# Side-chain changes in a nanobody designed against a phosphoribosylpyrophosphate synthetase

Target, from a Bacteroidota bacterium (possibly one domain of the protein): MITQRSSVGFDTLYDAIEQAKREGYSIEFVINERGFLDPDSGKTYLPESITAMEVIRIDAPYSEPDAQSILYLLQTVDGRRGWVSDAYGPYSNETLAGHLSRIVENFNSES

Starting nanobody: QVQLQESGGGLVQPGGSLRLSCAASGTSSRLYRAGWYRQAPGKERELVASINSGGVTRYAESVEGRFTISRDNVKNTLYLQMNSLKPEDTAMYYCRDFYTESWGQGTQVTVSS

In silico complex, binder last:
Amino acid sequence: MITQRSSVGFDTLYDAIEQAKREGYSIEFVINERGFLDPDSGKTYLPESITAMEVIRIDAPYSEPDAQSILYLLQTVDGRRGWVSDAYGPYSNETLAGHLSRIVENFNSES
Amino acid sequence: QVQLQESGGGLVQPGGSLRLSCAASGTSSRLYRAGWYRQAPGKERELVASINSGGVTRYAESVEGRFTISRDNVKNTLYLQMNSLKPEDTAMYYCRDFYTESWGQGTQVTVSS
């Protein structure tokens, strides 16, 4: 299930992350080649192992979303919950987009 | 693929210091997201420290304030400075590249009087 949450009430990416943690999204996922790594457990979740995704956009006032931050809240097949924001470095943005496409495709194929 | 080679382990007395290095080679490794793990005999491998592409670091509670992870992007080398070592820090230490999920072979750290 893919949902979007209104960005109203979040002034910064930091505030959105802190709220997500309070809601039980405790894992900071690291984007890797195969999917989403939880470094503490050492486990990597493939995009096909994501059962829910919520998208939160932190928009700048009065401007295009070119400066916006995006926070993704993820739930896994084994019931874990975590978050990932826009990635840093050259591999993260392209890789994240690929993983997100596979999540969307997997949800569509299951409906 | 990436090849990771740890070095710098050894025998040290309590209160001592060691600096571990992890040199990355291969066609795809940058160590932009990487960490150090350790495994003591009979225990599961645990994350000790990690660093992301922006240089933000995280530490296990048991080592915070004593260990420092750092990265040299020119040399593709990850470091772990370990100060104020305790016997409970005795373990095999592993470098891991998070992107490729590759592990090094490990370097032994032994802290005993």

The site comprised target loop residues around V30–R34, P39, D40 and Y88, strand residues L37 and T44, and helical residues Y91, S92 and T95. The nanobody met it with all three CDRs and with framework residues Y37 and L47. Numbering is sequential along each chain rather than by an antibody scheme, and residues belong to the nanobody unless marked as the target's.

All structures were models, and effects on binding were computed from them rather than measured. Each design was made from, and compared with, the best one so far, called the parent.

## Y99Q

The predicted consequence of Y99Q was greatly weakened binding. In the parent, this CDR3 tyrosine lay against target N32, E33 and T95, with a hydrogen bond to target T95 and a main-chain one to target E33. The glutamine variant could not be placed reliably, suggesting that a flexible amide was a poor substitute for the ring.

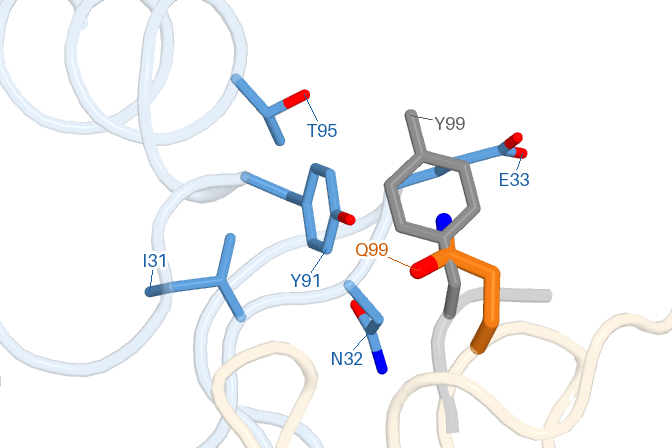
Y99Q beside target N32, E33 and T95, with the old side chain gray, the new one orange and target residues blue. Only one of the repeated predictions is pictured each time, with dashes for its possible hydrogen bonds; only those that persist from model to model count as bonds in the text.

## R33Q + F98L

With R33Q + F98L, the modelled complex stayed about as stable as before. In CDR1, Q33 kept the arginine's contact with target V30 and its hydrogen bond to the target I31 backbone, but not the bond to target S92. In CDR3, F98 had covered target V30, L37 and P39, whereas leucine reached only target L37. Y99 also lost its packing against target T95. These losses seemed to cost little, and the parent was retained.

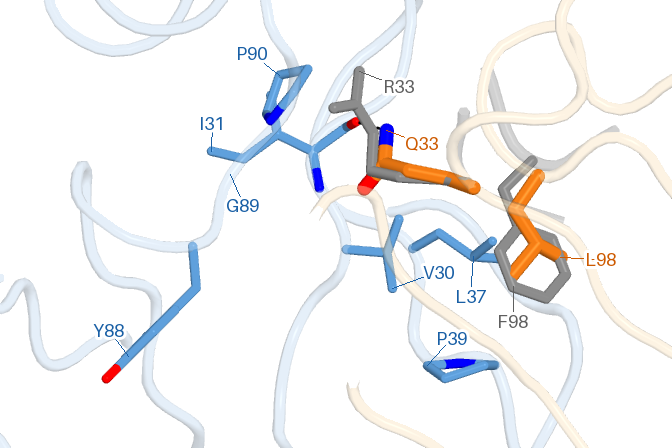
R33Q + F98L with target V30, I31, L37 and P39.

## S53P + Y99F

The computed effect of S53P + Y99F on binding was neutral, so neither change was kept. Proline at CDR2 position 53 still rested on target Y88 but lacked the serine's hydrogen bond to its backbone. F99 lost the bond to target T95, preserved the tyrosine's other contacts and added target Y91. The ring therefore appeared to matter more than its hydroxyl.

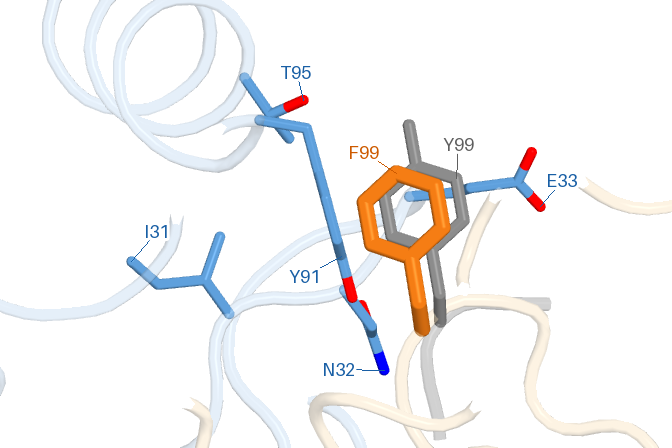
Y99F with target N32, E33, Y91 and T95.

## F98Y

Against the parent, F98Y lost heavily on predicted affinity. The phenylalanine had occupied the nonpolar patch formed by target V30, L37 and P39, and the variant had no dependable bound structure. Since leucine had been tolerated, the added hydroxyl may have crowded the patch or been buried without a partner.

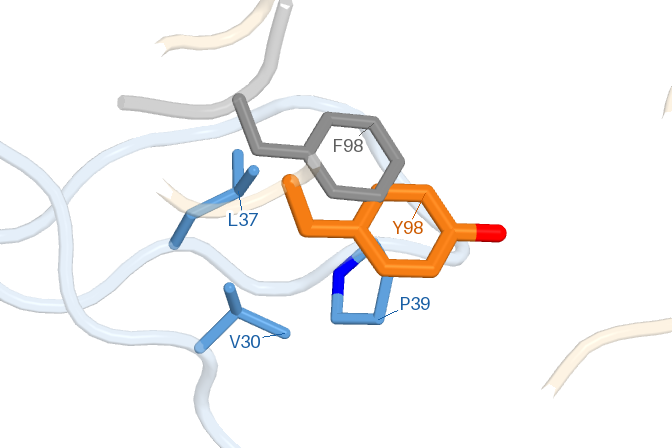
F98Y with target V30, L37 and P39.

## Y32A + Y99I

Y32A + Y99I resulted in far weaker predicted binding, and the binding mode became uncertain. Alanine removed a CDR1 ring that had leaned on target Y91, while isoleucine put a branched chain where a flat ring had met target N32, E33 and T95. The loss was consistent with an aromatic preference at 99, although either change could have caused it.

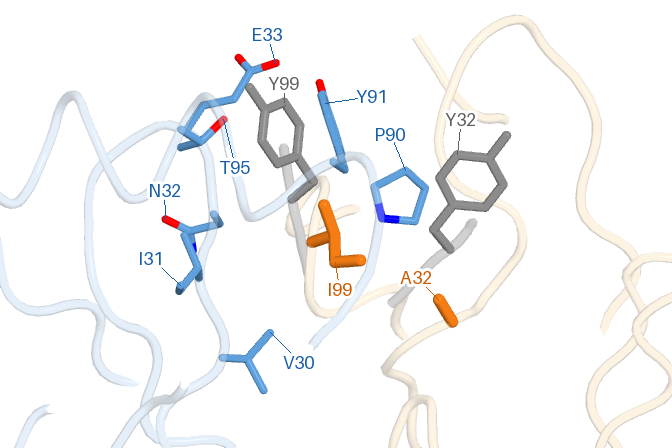
Y32A + Y99I with target N32, E33, Y91 and T95.

## R96T + E101L

Owing to R96T + E101L, the modelled complex weakened sharply. In the parent's CDR3, R96 only grazed target L37 and G42, but E101 formed a salt bridge with target R34 and hydrogen bonds to target N32 and T44. No convincing complex emerged for the variant. Leucine can make none of those polar interactions, which made it the likelier cause.

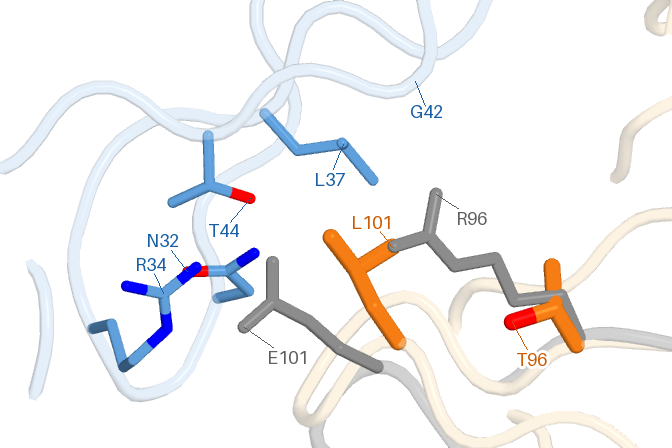
R96T + E101L laid onto the parent's pose, with target N32, R34, L37, G42 and T44.

## S53Q + R58Q

The effect of S53Q + R58Q was a large reduction in predicted binding. In CDR2, S53 had touched target Y88 and bonded to its backbone, and R58 had just reached target E28. The variant's position on the target was unresolved, and these modest parental contacts did not explain so large a loss.

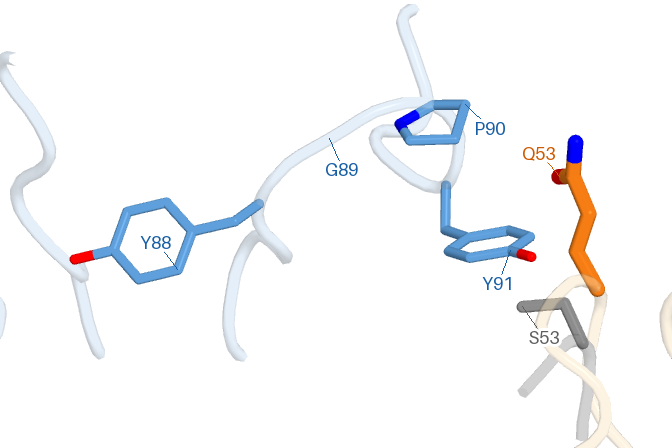
S53Q with target Y88, G89, P90 and Y91.

## R30H + R33P

On predicted affinity, R30H + R33P won by a wide margin and became the parent. In CDR1, H30 only brushed target Y91, against which the arginine had packed. P33 kept the contact with target V30 but gave up the hydrogen bonds to target I31 and S92. Fewer contacts did not account for the gain. Proline may have stiffened the loop or spared the cost of burying a charge, but the changes were not tested separately.

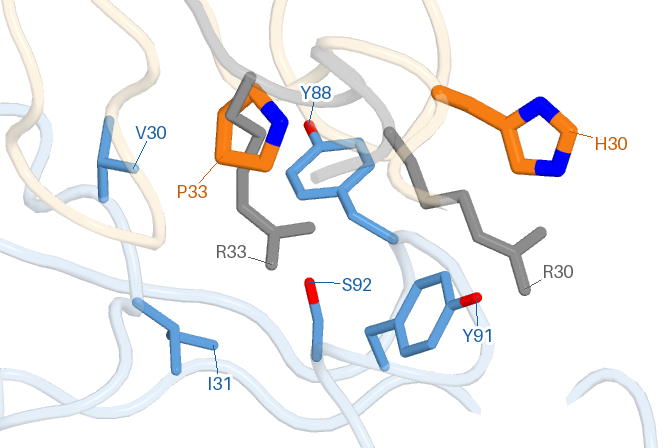
R30H + R33P with target V30, I31, Y91 and S92.

## N52R

N52R strengthened predicted binding and was carried forward. The CDR2 asparagine had rested against target Y88, whereas arginine formed a salt bridge with target E28 and lay against target P39. Its length and positive charge probably suited this acidic part of the site.

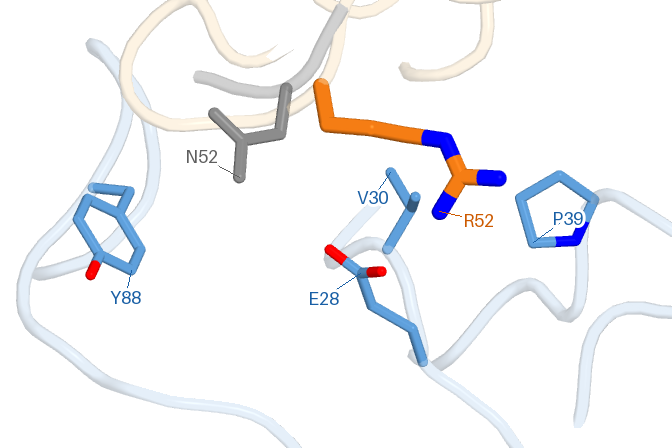
N52R with target E28, V30, P39 and Y88.

## S53R + E101T

S53R + E101T left the modelled complex much weaker, with no trustworthy arrangement of the two chains. Arginine introduced a long, charged chain where serine had met target Y88. Threonine removed the charge that paired with target R34 and shortened the side chain that reached target N32 and T44. Either change could have been responsible.

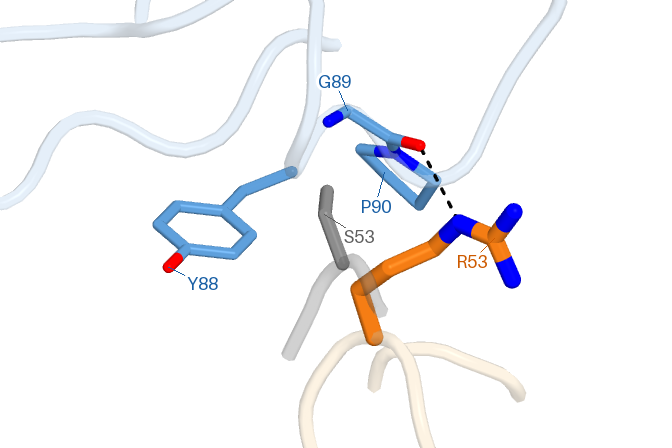
S53R with target Y88, G89 and P90.

## Y32D + R58N

Judged against the parent, Y32D + R58N reduced predicted binding. In this parent, Y32 lay against target P90 and R58 formed a salt bridge with target E28. D32 kept the proline contact, but N58 made no lasting contact, and R52 shifted its packing from target P39 to target E28. The lost ion pair was a plausible cause, as was placing a carboxylate against a nonpolar ring.

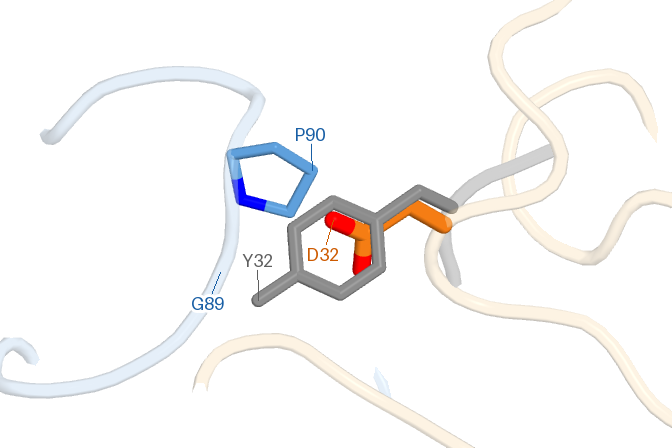
Y32D with target G89 and P90.

## Y99T

Y99T fell behind the parent on predicted affinity. Threonine touched only target E33, losing the packing against target N32 and T95 as well as the hydrogen bonds to target E33 and T95. A hydroxyl on a short side chain apparently could not replace the reach of an aromatic ring.

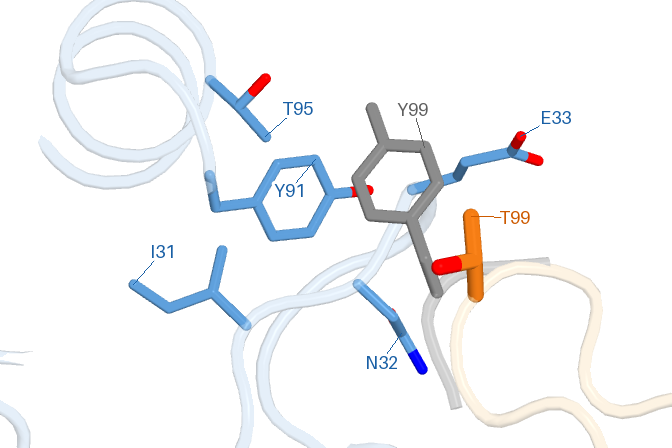
Y99T with target N32, E33 and T95.

## S53G + G54A

Predicted binding was preserved after S53G + G54A, and the parent stood. S53 had packed against target Y88, which its CDR2 neighbour G54 only skimmed. Both new residues made glancing contact with target Y88 and G89, suggesting that the serine side chain had contributed little.

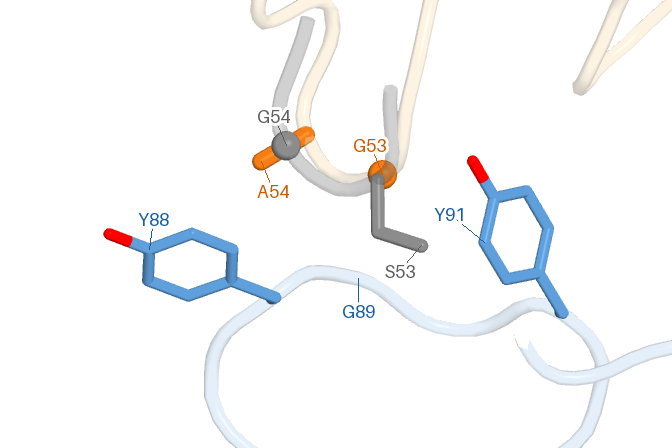
S53G + G54A with target Y88, G89 and Y91.

## S28I + R52N

Owing to S28I + R52N, the modelled complex weakened. Neither serine nor isoleucine at CDR1 position 28 engaged the target steadily. Restoring N52 reduced the salt bridge with target E28 to a hydrogen bond and removed the contact with target P39, while E101 lost its packing against target N32. This agreed with the earlier gain from arginine at 52.

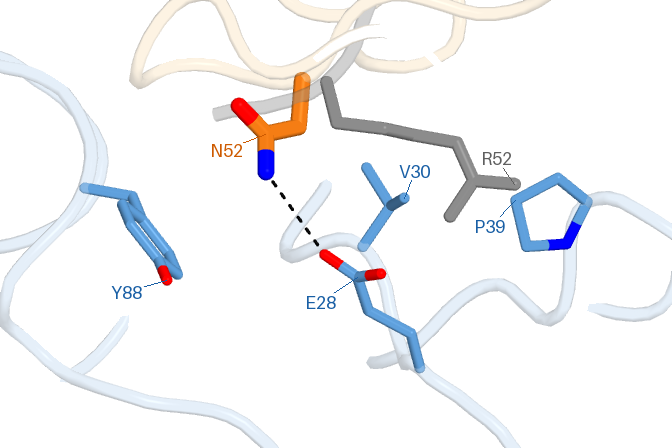
R52N with target E28, V30, P39 and Y88.

## S28R + E101W

The computed effect of S28R + E101W was a steep drop in binding, and no reliable complex was obtained. S28 had made no persistent contact, whereas tryptophan put a bulky, neutral ring in place of the carboxylate between target R34 and T44. Position 101 was thus the likelier source, although it was never changed alone.

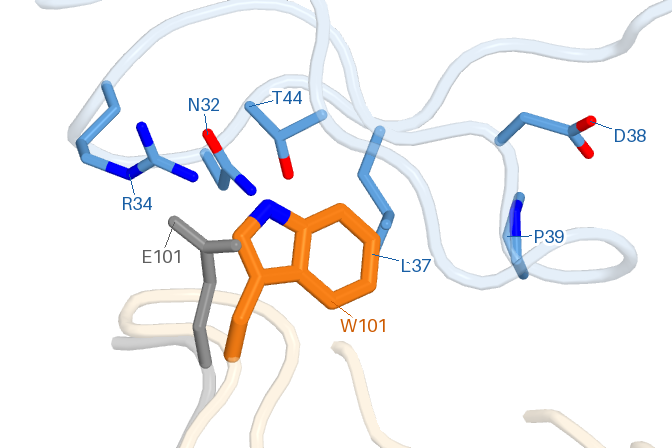
E101W laid onto the parent's pose, with target N32, R34 and T44.

## H30R + S53Y

H30R + S53Y surpassed the parent on predicted affinity and was adopted. H30 had lacked a steady contact, and the restored arginine both packed against and hydrogen-bonded to target Y91. Serine at 53 had reached only target Y88, but tyrosine spanned target I31, Y88 and S92 and bonded to the target I31 backbone, as the starting R33 had done. These gains, which could not be apportioned between the changes, seemed to outweigh lost contacts of L47 with target D40 and R52 with target P39.

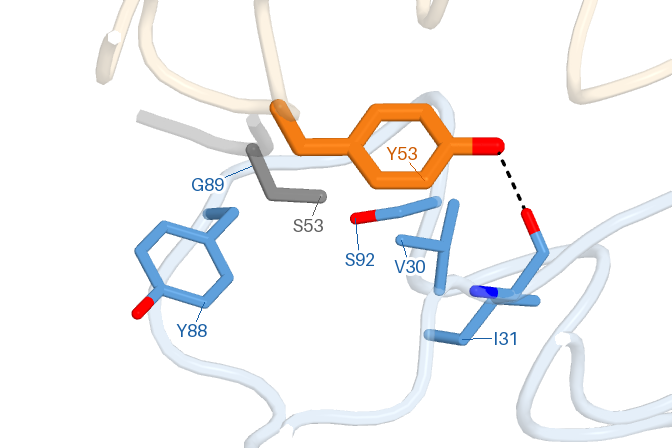
S53Y with target V30, I31, Y88 and S92.

## R96N + F98M

R96N + F98M left predicted binding essentially unchanged and was not kept. N96 lost the hydrogen bond that R96 made to the target G42 backbone in this parent. M98 no longer reached target P39, but retained the contacts with target V30 and L37 and a main-chain hydrogen bond to target N32. Like leucine, it appeared nonpolar enough for this patch.

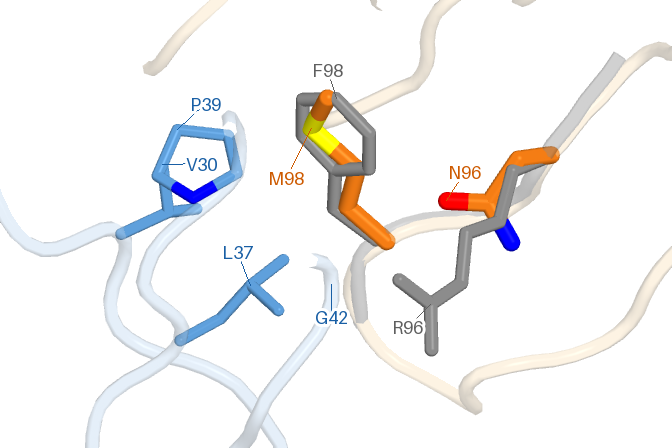
R96N + F98M with target V30, L37, P39 and G42.

## The best design and the preferences of the site

The best design carried R33P + N52R + S53Y, with position 30 returned to arginine. Its interface was modelled with confidence, and its predicted binding was far stronger than that of the starting nanobody.

Final sequence: QVQLQESGGGLVQPGGSLRLSCAASGTSSRLYPAGWYRQAPGKERELVASIRYGGVTRYAESVEGRFTISRDNVKNTLYLQMNSLKPEDTAMYYCRDFYTESWGQGTQVTVSS

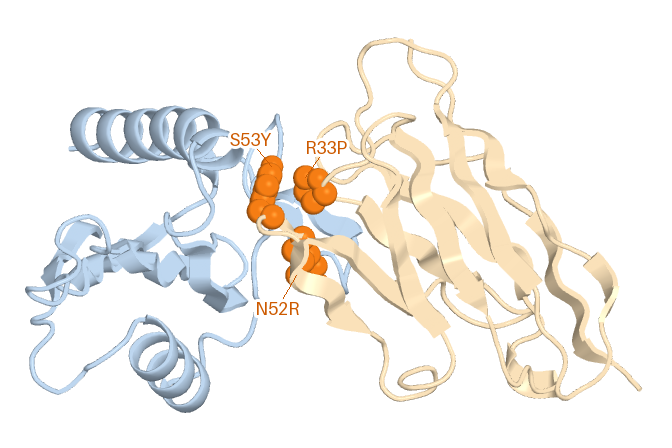
The final complex, with the target pale blue, the nanobody pale orange and side chains that differ from the start as orange spheres.

In CDR3, the predictions favored a nonpolar side chain at 98 (F, L or M) over target V30 and L37, an aromatic ring at 99 (Y or F) against target N32 and E33, and glutamate at 101 facing target R34 and T44. In CDR2, they favored arginine at 52, and less certainly at 58, to pair with target E28. Proline at 33 against target V30, tyrosine at 53 between target I31 and Y88, and arginine at 30 beside target Y91 were supported only as parts of paired changes. Framework Y37 and L47 held target P39 but were never varied.

The predictions argued against tyrosine at 98, nonaromatic residues at 99 and loss of the charges at 52 and 101. Glutamine or arginine at 53, and replacements of Y32 or R58, appeared only in designs predicted to bind more weakly, though always alongside another change.